Client: The target is BolA family member 2B from Cyprinodontiformes: MAVSADHIRDKLTKELGAVHVDVEDTSQNRCAASYKVLVVSPQFEGKPLLQRHRMVNTCLVEELKEIHAFEQKTLTPEQWDKLKQQ

The starting nanobody, numbered sequentially, is: EVQLVESGGGVVQPGGSLRLSCAASGFTFSSYIMYWYRQAAGIERELIAAIDPDGDTLYVDSVKGRFTISRDNSENTMYLQMNSLRAEDTGLYYCARTKDPDSYYVGPNDALSWGQGTLVTVSS

Predicted starting complex, target first:
């Protein structure tokens, strides 16, 4: 399966109930796929940071087999609202 | 200036133990996810363990049950206790942090700040 930014966005939205997802393709000019994501979900509320990241990793377990480098930022809707005001 | 200084590497026999340390300075250590990576000859650096500000941990399957990551926020130091060492554990061990305290990173190099590494050699 080919991994794409749209595929990642769709899967995070559907499986984690994300209310906002930014996906940046950070691949260099080679075959290796690299991505940076920002995911906003109410499902992250009350969870420690590494647990939120595990939730994303579990959602994308198959895609991460094809991804060379993956950076993620996981925010609650409240955290996202604060960041937007800054 | 961000500095990460690893220590504790050495030569051990299979089945042996080592404890690595990572002394951190130049940033608010307690706010960051901290990582241990290793690099064997001819291979890209690979994540082996991570620990978040609250002490939650993550391990790759190849080290689960053998390695323990820990941190002491009052001393700005992270540790890696390595037990039941195997020849495949040989390599340079790096501590790392993300450049952004709120980010989590999986991959060899792209968004991390690194130490110089400490060499672990497991040989008969």
């Amino acid at each position: 399966m080919a991994v794409s930014a749209d595929h990642i966005r769709d899967k995070l939205t559907k499986e984690l109930g994300a209310v906002h997802v930014d996906v940046e393709d950070t691949s260099q000019n080679r075959c290796a796929a690299s991505y940076k994501v920002l995911v906003v979900s109410p499902q992250f509320e009350g969870k420690p940071l590494l647990q939120r990241h595990r939730m994303v990793n579990t959602c994308l377990v198959e895609e991460l087999k094809e991804i060379h480098a993956f950076e993620q930022k996981t925010l609650t809707p409240e955290q996202w609202d604060k960041l937007k005001q800054q | 200036e961000v500095q990460l200084v690893e220590s504790g590497g050495g030569v051990v026999q299979p089945g042996g133990s080592l404890r690595l340390s990572c002394a951190a300075s130049g940033f608010t250590f307690s706010s960051y996810i901290m990582y241990w990576y290793r690099q064997a000859a001819g291979i890209e650096r690979e994540l082996i363990a991570a620990i978040d500000p609250d002490g939650d941990t993550l391990y790759v399957d190849s080290v689960k049950g053998r390695f323990t990551i820990s941190r002491d926020n009052s001393e700005n130091t992270m540790y890696l206790q390595m037990n039941s060492l195997r020849a495949e554990d040989t390599g340079l061990y790096y501590c790392a942090r993300t450049k952004d305290p709120d980010s989590y990173y999986v991959g060899p190099n792209d968004a991390l700040s690194w130490g110089q590494g400490t060499l672990v050699t497991v040989s008969s």

Consultant: All structures and binding outcomes here are computed predictions, not measurements.

Client: Does Y104W/A111M improve the binder's affinity?

Consultant: No, predicted affinity drops. In the binder's CDR3 loop, Tyr104 rests against target Leu50, His53 and Gln72 and pairs its backbone with Gln72, while Ala111 only grazes target Glu71. The variant has no reliable pose. Either larger side chain might crowd the interface, but their effects cannot be separated.

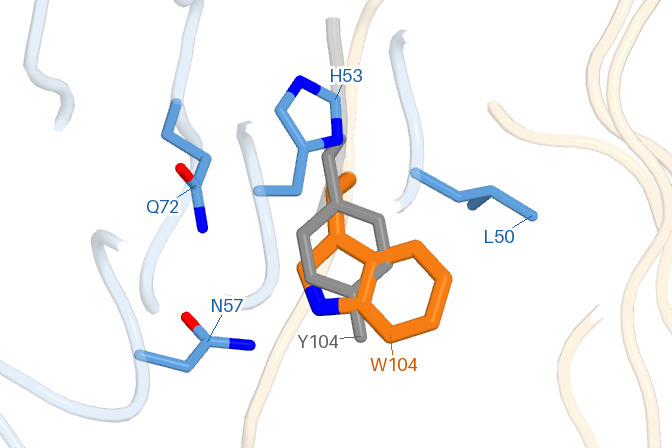
Y104W near target Leu50, His53, Asn57 and Gln72, with the old side chain gray, the new one orange and target residues blue. Only one of the repeated predictions is pictured each time, with dashes for its possible hydrogen bonds; a bond that most other predictions lack is treated as absent in the text.

Client: Classify binding with D52V/D100E as increased, decreased or unchanged.

Consultant: Decreased, by prediction. Binder Asp52, in CDR2, touches target Leu50 and hydrogen-bonds to its backbone, and Asp100 in CDR3 forms a salt bridge with target Lys73. Valine's side chain cannot hydrogen-bond, and glutamate holds its charge farther out. Either could matter, but the new contacts are uncertain.

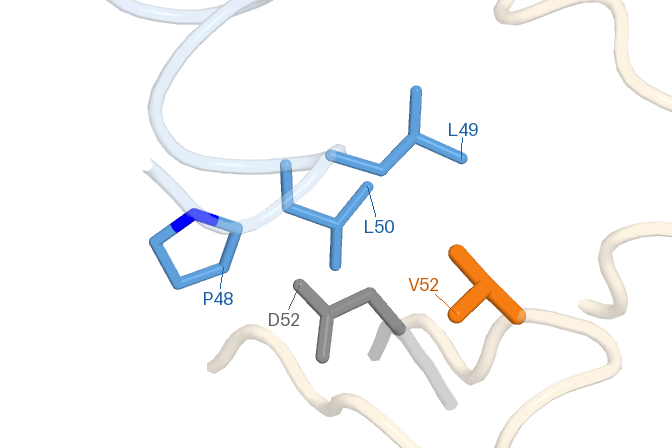
D52V beside target Pro48, Leu49 and Leu50.

Client: Give a verdict on Y104P: tighter, looser or the same?

Consultant: Looser, as modelled, with no dependable pose. Proline removes the aromatic ring and has no backbone NH to donate, so it probably disrupts both the packing against the target's helix and the pairing with its strand at Gln72.

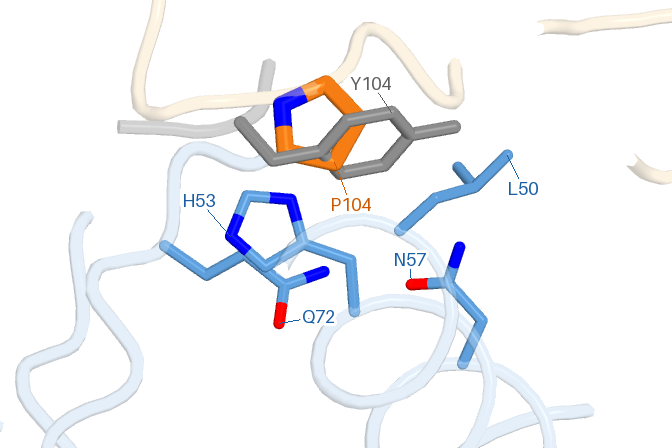
Y104P among target Leu50, His53, Asn57 and Gln72.

Client: Weaker or stronger with I33E/G107H?

Consultant: Weaker, in the prediction. Binder Ile33, in CDR1, leans on target Leu49, and Gly107 in CDR3 skims target His68 and Ala69. A charge beside leucine or bulk in place of a flexible glycine could be costly, though the variant cannot be placed well enough to tell.

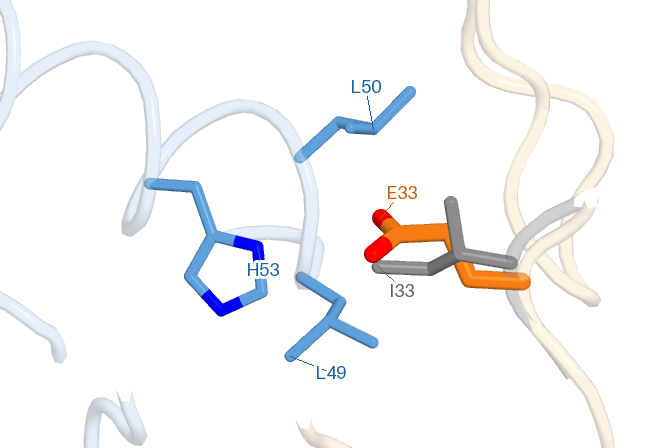
I33E near target Leu49, Leu50 and His53.

Client: Would D52W outcompete the baseline for the target?

Consultant: Yes, plausibly: it is predicted to bind better and becomes the baseline. Where aspartate engages target Leu50, binder Trp52 covers both Leu49 and Leu50 and hydrogen-bonds to target His53. The indole seems suited to this helix, offering a broad nonpolar face to the leucines and an NH to the histidine.

Elsewhere, binder Asp100 switches its salt bridge from target Lys73 to Lys36 and comes near the like-charged Glu71. Target Leu49 gains binder Asp102 and loses Ile33, and binder Tyr104 leaves target Leu50.

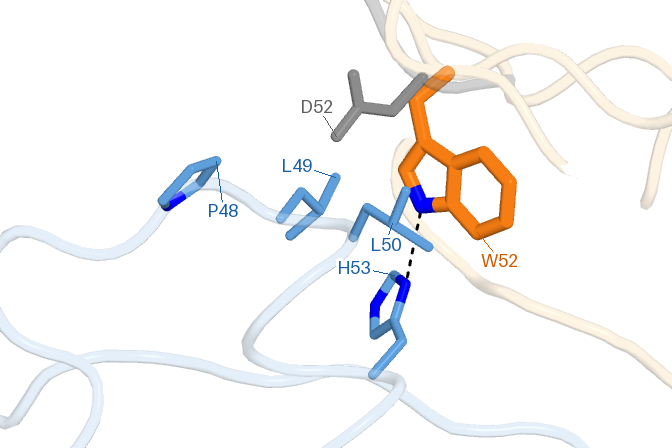
D52W with target Pro48, Leu49, Leu50 and His53.

Client: Can you tell me whether D56L/T98E improves affinity?

Consultant: Yes, predicted affinity improves greatly, and both swaps join Trp52 in the baseline. In CDR2, Asp56 contacts target Leu50, whereas Leu56 reaches target Pro48 too, putting hydrocarbon instead of charge against a nonpolar patch. Binder position 98, in CDR3, has no lasting target contact before or after.

Binder Asp54 now touches target Leu49 and hydrogen-bonds to its backbone, and binder Lys99 gains a salt bridge with target Glu71. Binder Asp102 and Pro108 lose contact with target Leu49 and Ala69, respectively. The leucine is easier to rationalize, but neither swap can take sole credit.

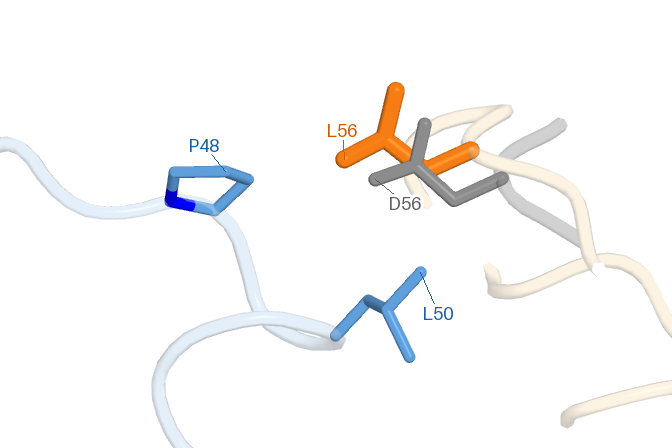
D56L beside target Pro48 and Leu50.

Client: Is binding increased, decreased or unchanged with P101R?

Consultant: Sharply decreased, as computed. Binder Pro101 only brushes target Lys73, so lost contact hardly explains it, and no trustworthy pose emerges. Proline may hold CDR3 in shape, or arginine may be repelled by that lysine.

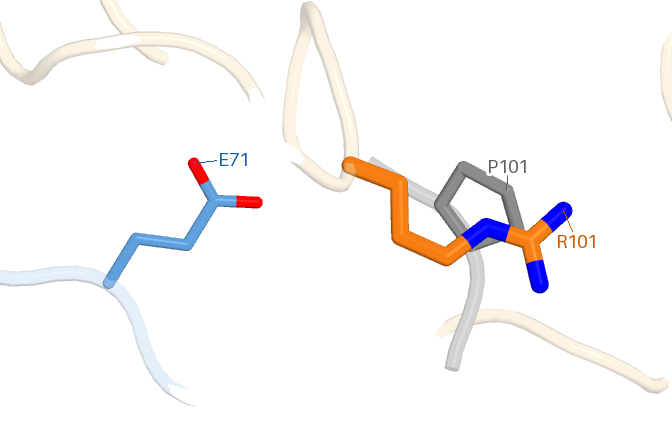
P101R near target Glu71, overlaid on the baseline pose.

Client: Tighter, looser or the same with Y105D/V106D?

Consultant: Much looser, by prediction. Binder Tyr105 lies over target Ala69 and Glu71, and Val106 pairs its backbone with target Phe70. The new arrangement is unresolved, but two aspartates would bring negative charge near Glu71 while replacing residues that favor strand pairing.

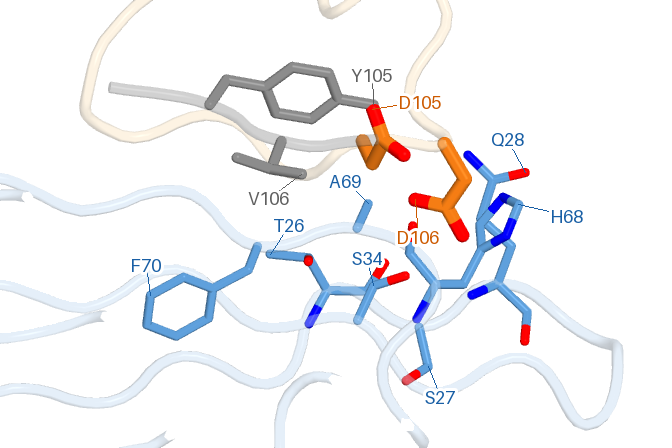
Y105D/V106D overlaid on the baseline pose, with target residues including His68, Ala69 and Phe70.

Client: Is the binder with I33L/L58W weaker or stronger?

Consultant: Far weaker in the model, with no convincing placement. Binder Ile33 now just grazes target His53, and Leu58 in CDR2 skims target Leu50 and Arg54. Such light contacts do not explain the loss, though altered packing within the binder might.

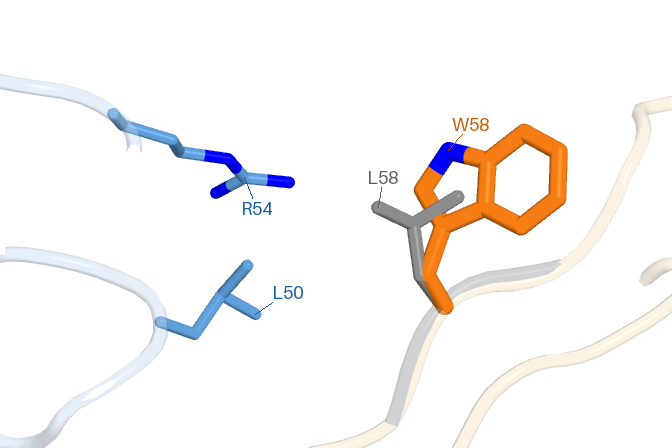
L58W near target Leu50 and Arg54, overlaid on the baseline pose.

Client: Would P53Y/Y104T outcompete the baseline?

Consultant: No, it is expected to lose badly. Binder Pro53 sits against target Leu49, and Tyr104 against target His53 and Gln72. The variant's contacts are uncertain, but losing proline may loosen CDR2, and threonine is probably too short to stand in for tyrosine.

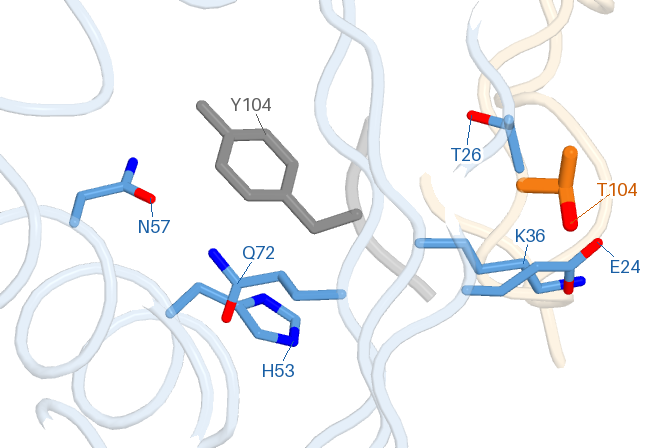
Y104T overlaid on the baseline pose, with target residues including His53, Asn57 and Gln72.

Client: Does L56I/Y105T improve affinity?

Consultant: No, computed affinity drops steeply, leaving no reliable pose. Isoleucine stays nonpolar but branches nearer the backbone, which may fit target Pro48 and Leu50 less well. Threonine removes the ring covering target Ala69 and Glu71. Either could be responsible.

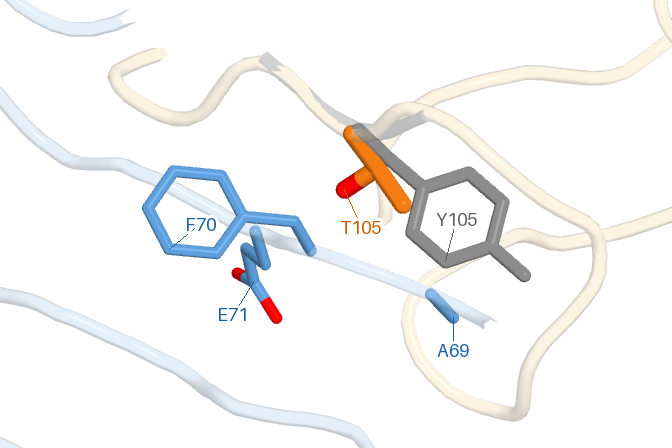
Y105T beside target Ala69, Phe70 and Glu71.

Client: How would you classify the effect of W52D/G107W on binding?

Consultant: Greatly decreased, in the prediction. Restoring aspartate gives up the indole's contacts with target Leu49, Leu50 and His53, while tryptophan at binder position 107 may crowd target His68 and Ala69. With two swaps and no settled pose, this design cannot apportion the loss.

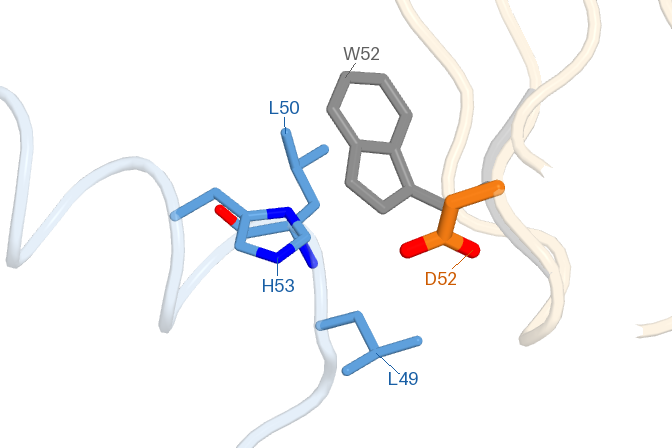
W52D near target Leu49, Leu50 and His53, overlaid on the baseline pose.

Client: What is the verdict on L58I/Y105R?

Consultant: Far looser, as modelled, and the binder's position is unclear. Binder Leu58 has only marginal target contact, whereas Tyr105 covers target Ala69 and Glu71. Arginine could in principle pair with that glutamate, but may pack less well than a ring. The isoleucine could also contribute.

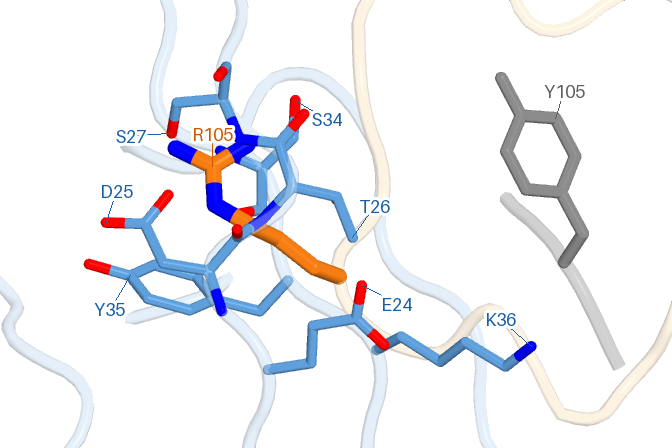
Y105R overlaid on the baseline pose, with target residues including Glu24, Asp25 and Lys36.

Client: Weaker or stronger with D102W?

Consultant: Much weaker, by prediction. Asp102 in CDR3 only brushes target Gln72 and Lys73, and the variant has no credible pose, so contacts explain little. The loop may need a small polar residue here, or benefit from negative charge near the lysine.

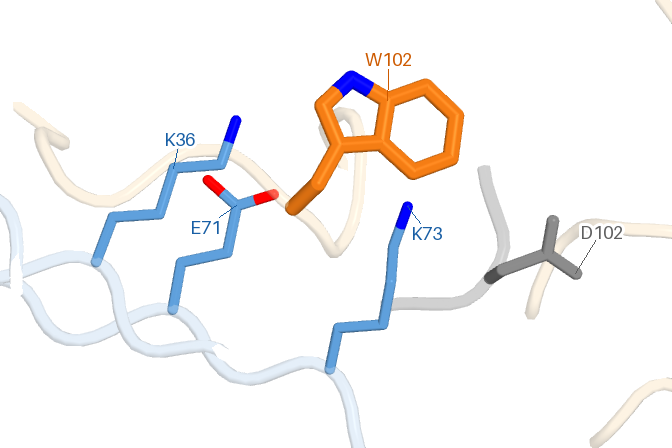
D102W near target Lys36, Glu71 and Lys73, overlaid on the baseline pose.

Client: Would W52D alone outcompete the baseline?

Consultant: No, it is predicted to lose by a wide margin, with no secure pose. This isolates binder Trp52: even with Leu56 and Glu98 present, aspartate cannot replace it. The likely reason is the lost packing on target Leu49 and Leu50 and the lost hydrogen bond to His53.

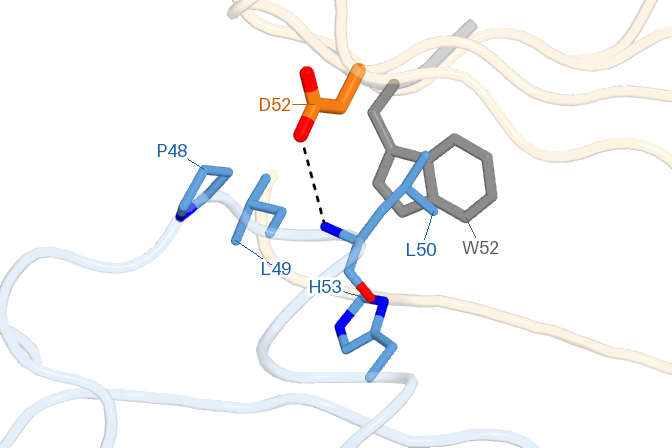
W52D with target Pro48, Leu49, Leu50 and His53.

Client: Does affinity improve with Y105A?

Consultant: No, modelled affinity falls heavily. Alanine leaves only a methyl where binder Tyr105 covers target Ala69 and Glu71. The new contacts are unknown, but with no charge or bulk added, the tyrosine side chain itself appears to matter.

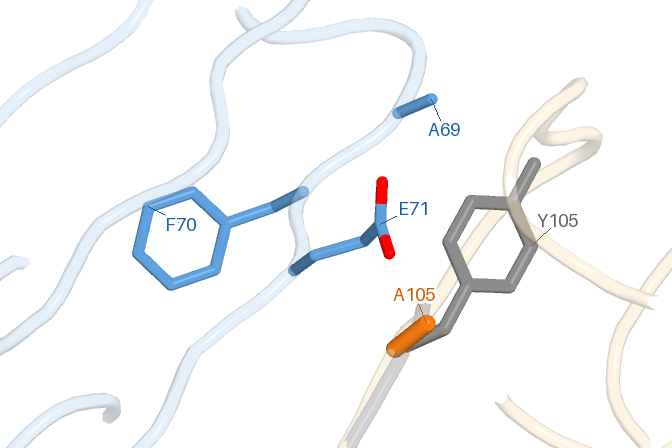
Y105A beside target Ala69, Phe70 and Glu71.

Client: Classify L56Y: increased, decreased or unchanged binding?

Consultant: Strongly decreased, as computed. Binder Tyr56 keeps target Leu50 but trades Pro48 for Arg54. Binder Pro53 and Asp54 come away from target Leu49, losing the hydrogen bond to its backbone. Binder Asp100 gains a salt bridge with target Lys73, while Glu98 approaches the target's like-charged Glu71. The larger ring seems to unseat CDR2 from the nonpolar patch.

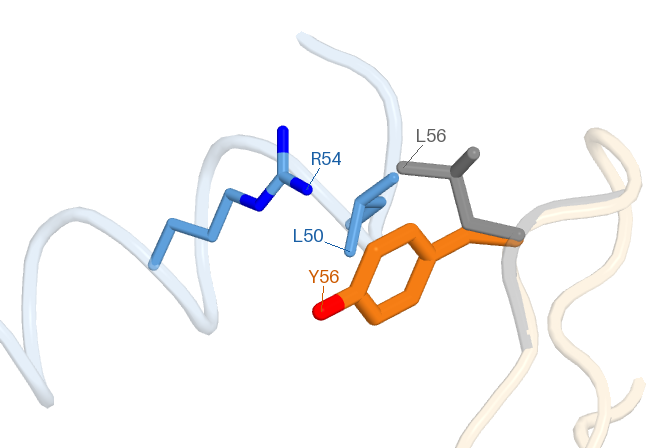
L56Y near target Leu50 and Arg54, with the baseline binder overlaid on the new pose.

Client: And W52K/Y104H: tighter, looser or the same?

Consultant: Much looser, in the prediction. Binder Trp52 and Tyr104 both meet target His53. Lysine lacks the indole's flat face for the target's leucines, and histidine offers less surface than tyrosine. Lost packing is plausible, but there is no firm pose and neither swap is isolated.

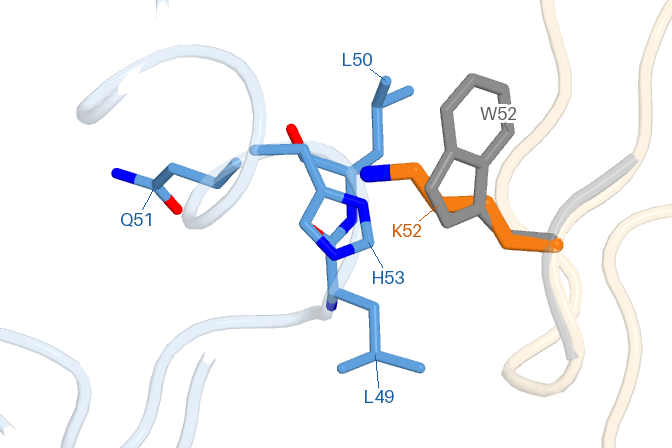
W52K near target Leu49, Leu50, Gln51 and His53, overlaid on the baseline pose.

Client: Which design is best overall?

Consultant: The one carrying D52W/D56L/T98E, predicted to bind far better than the start, with moderate confidence in its interface: EVQLVESGGGVVQPGGSLRLSCAASGFTFSSYIMYWYRQAAGIERELIAAIWPDGLTLYVDSVKGRFTISRDNSENTMYLQMNSLRAEDTGLYYCAREKDPDSYYVGPNDALSWGQGTLVTVSS

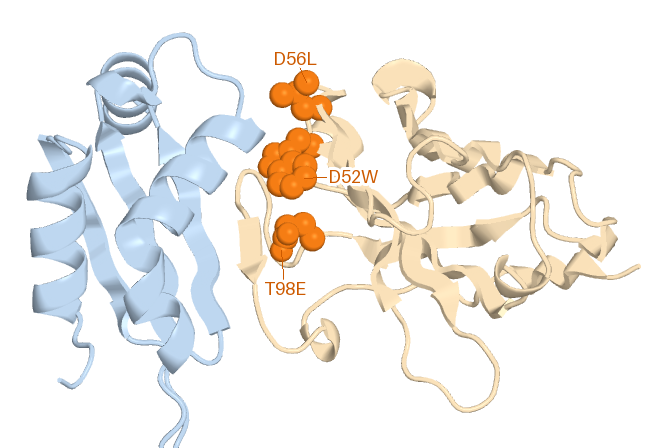
The whole final complex, with the target pale blue, the binder pale orange and the D52W/D56L/T98E side chains as orange spheres.

Client: What does this target want from a binder?

Consultant: The predictions favor a grip on two surfaces. CDR2 covers the target's nonpolar Pro48, Leu49 and Leu50, with tryptophan at binder position 52 also hydrogen-bonding to target His53. Leucine is favored over tyrosine at 56, and binder Pro53 and Asp54 sit against target Leu49.

CDR3 runs along the target's strand, with the backbones of binder Tyr104 and Val106 pairing with target Gln72 and Phe70. Tyrosine is favored at both 104 and 105. Polar partners complete the fit: binder Lys99 and Ser103 engage target Glu71, and binder Asp100 pairs with target Lys36.

The predictions argue against aspartate at binder position 52, proline at 104 and removing the ring at 105. They also disfavor arginine at 101 and tryptophan at 102, so a loop residue with little target contact is not necessarily free to change.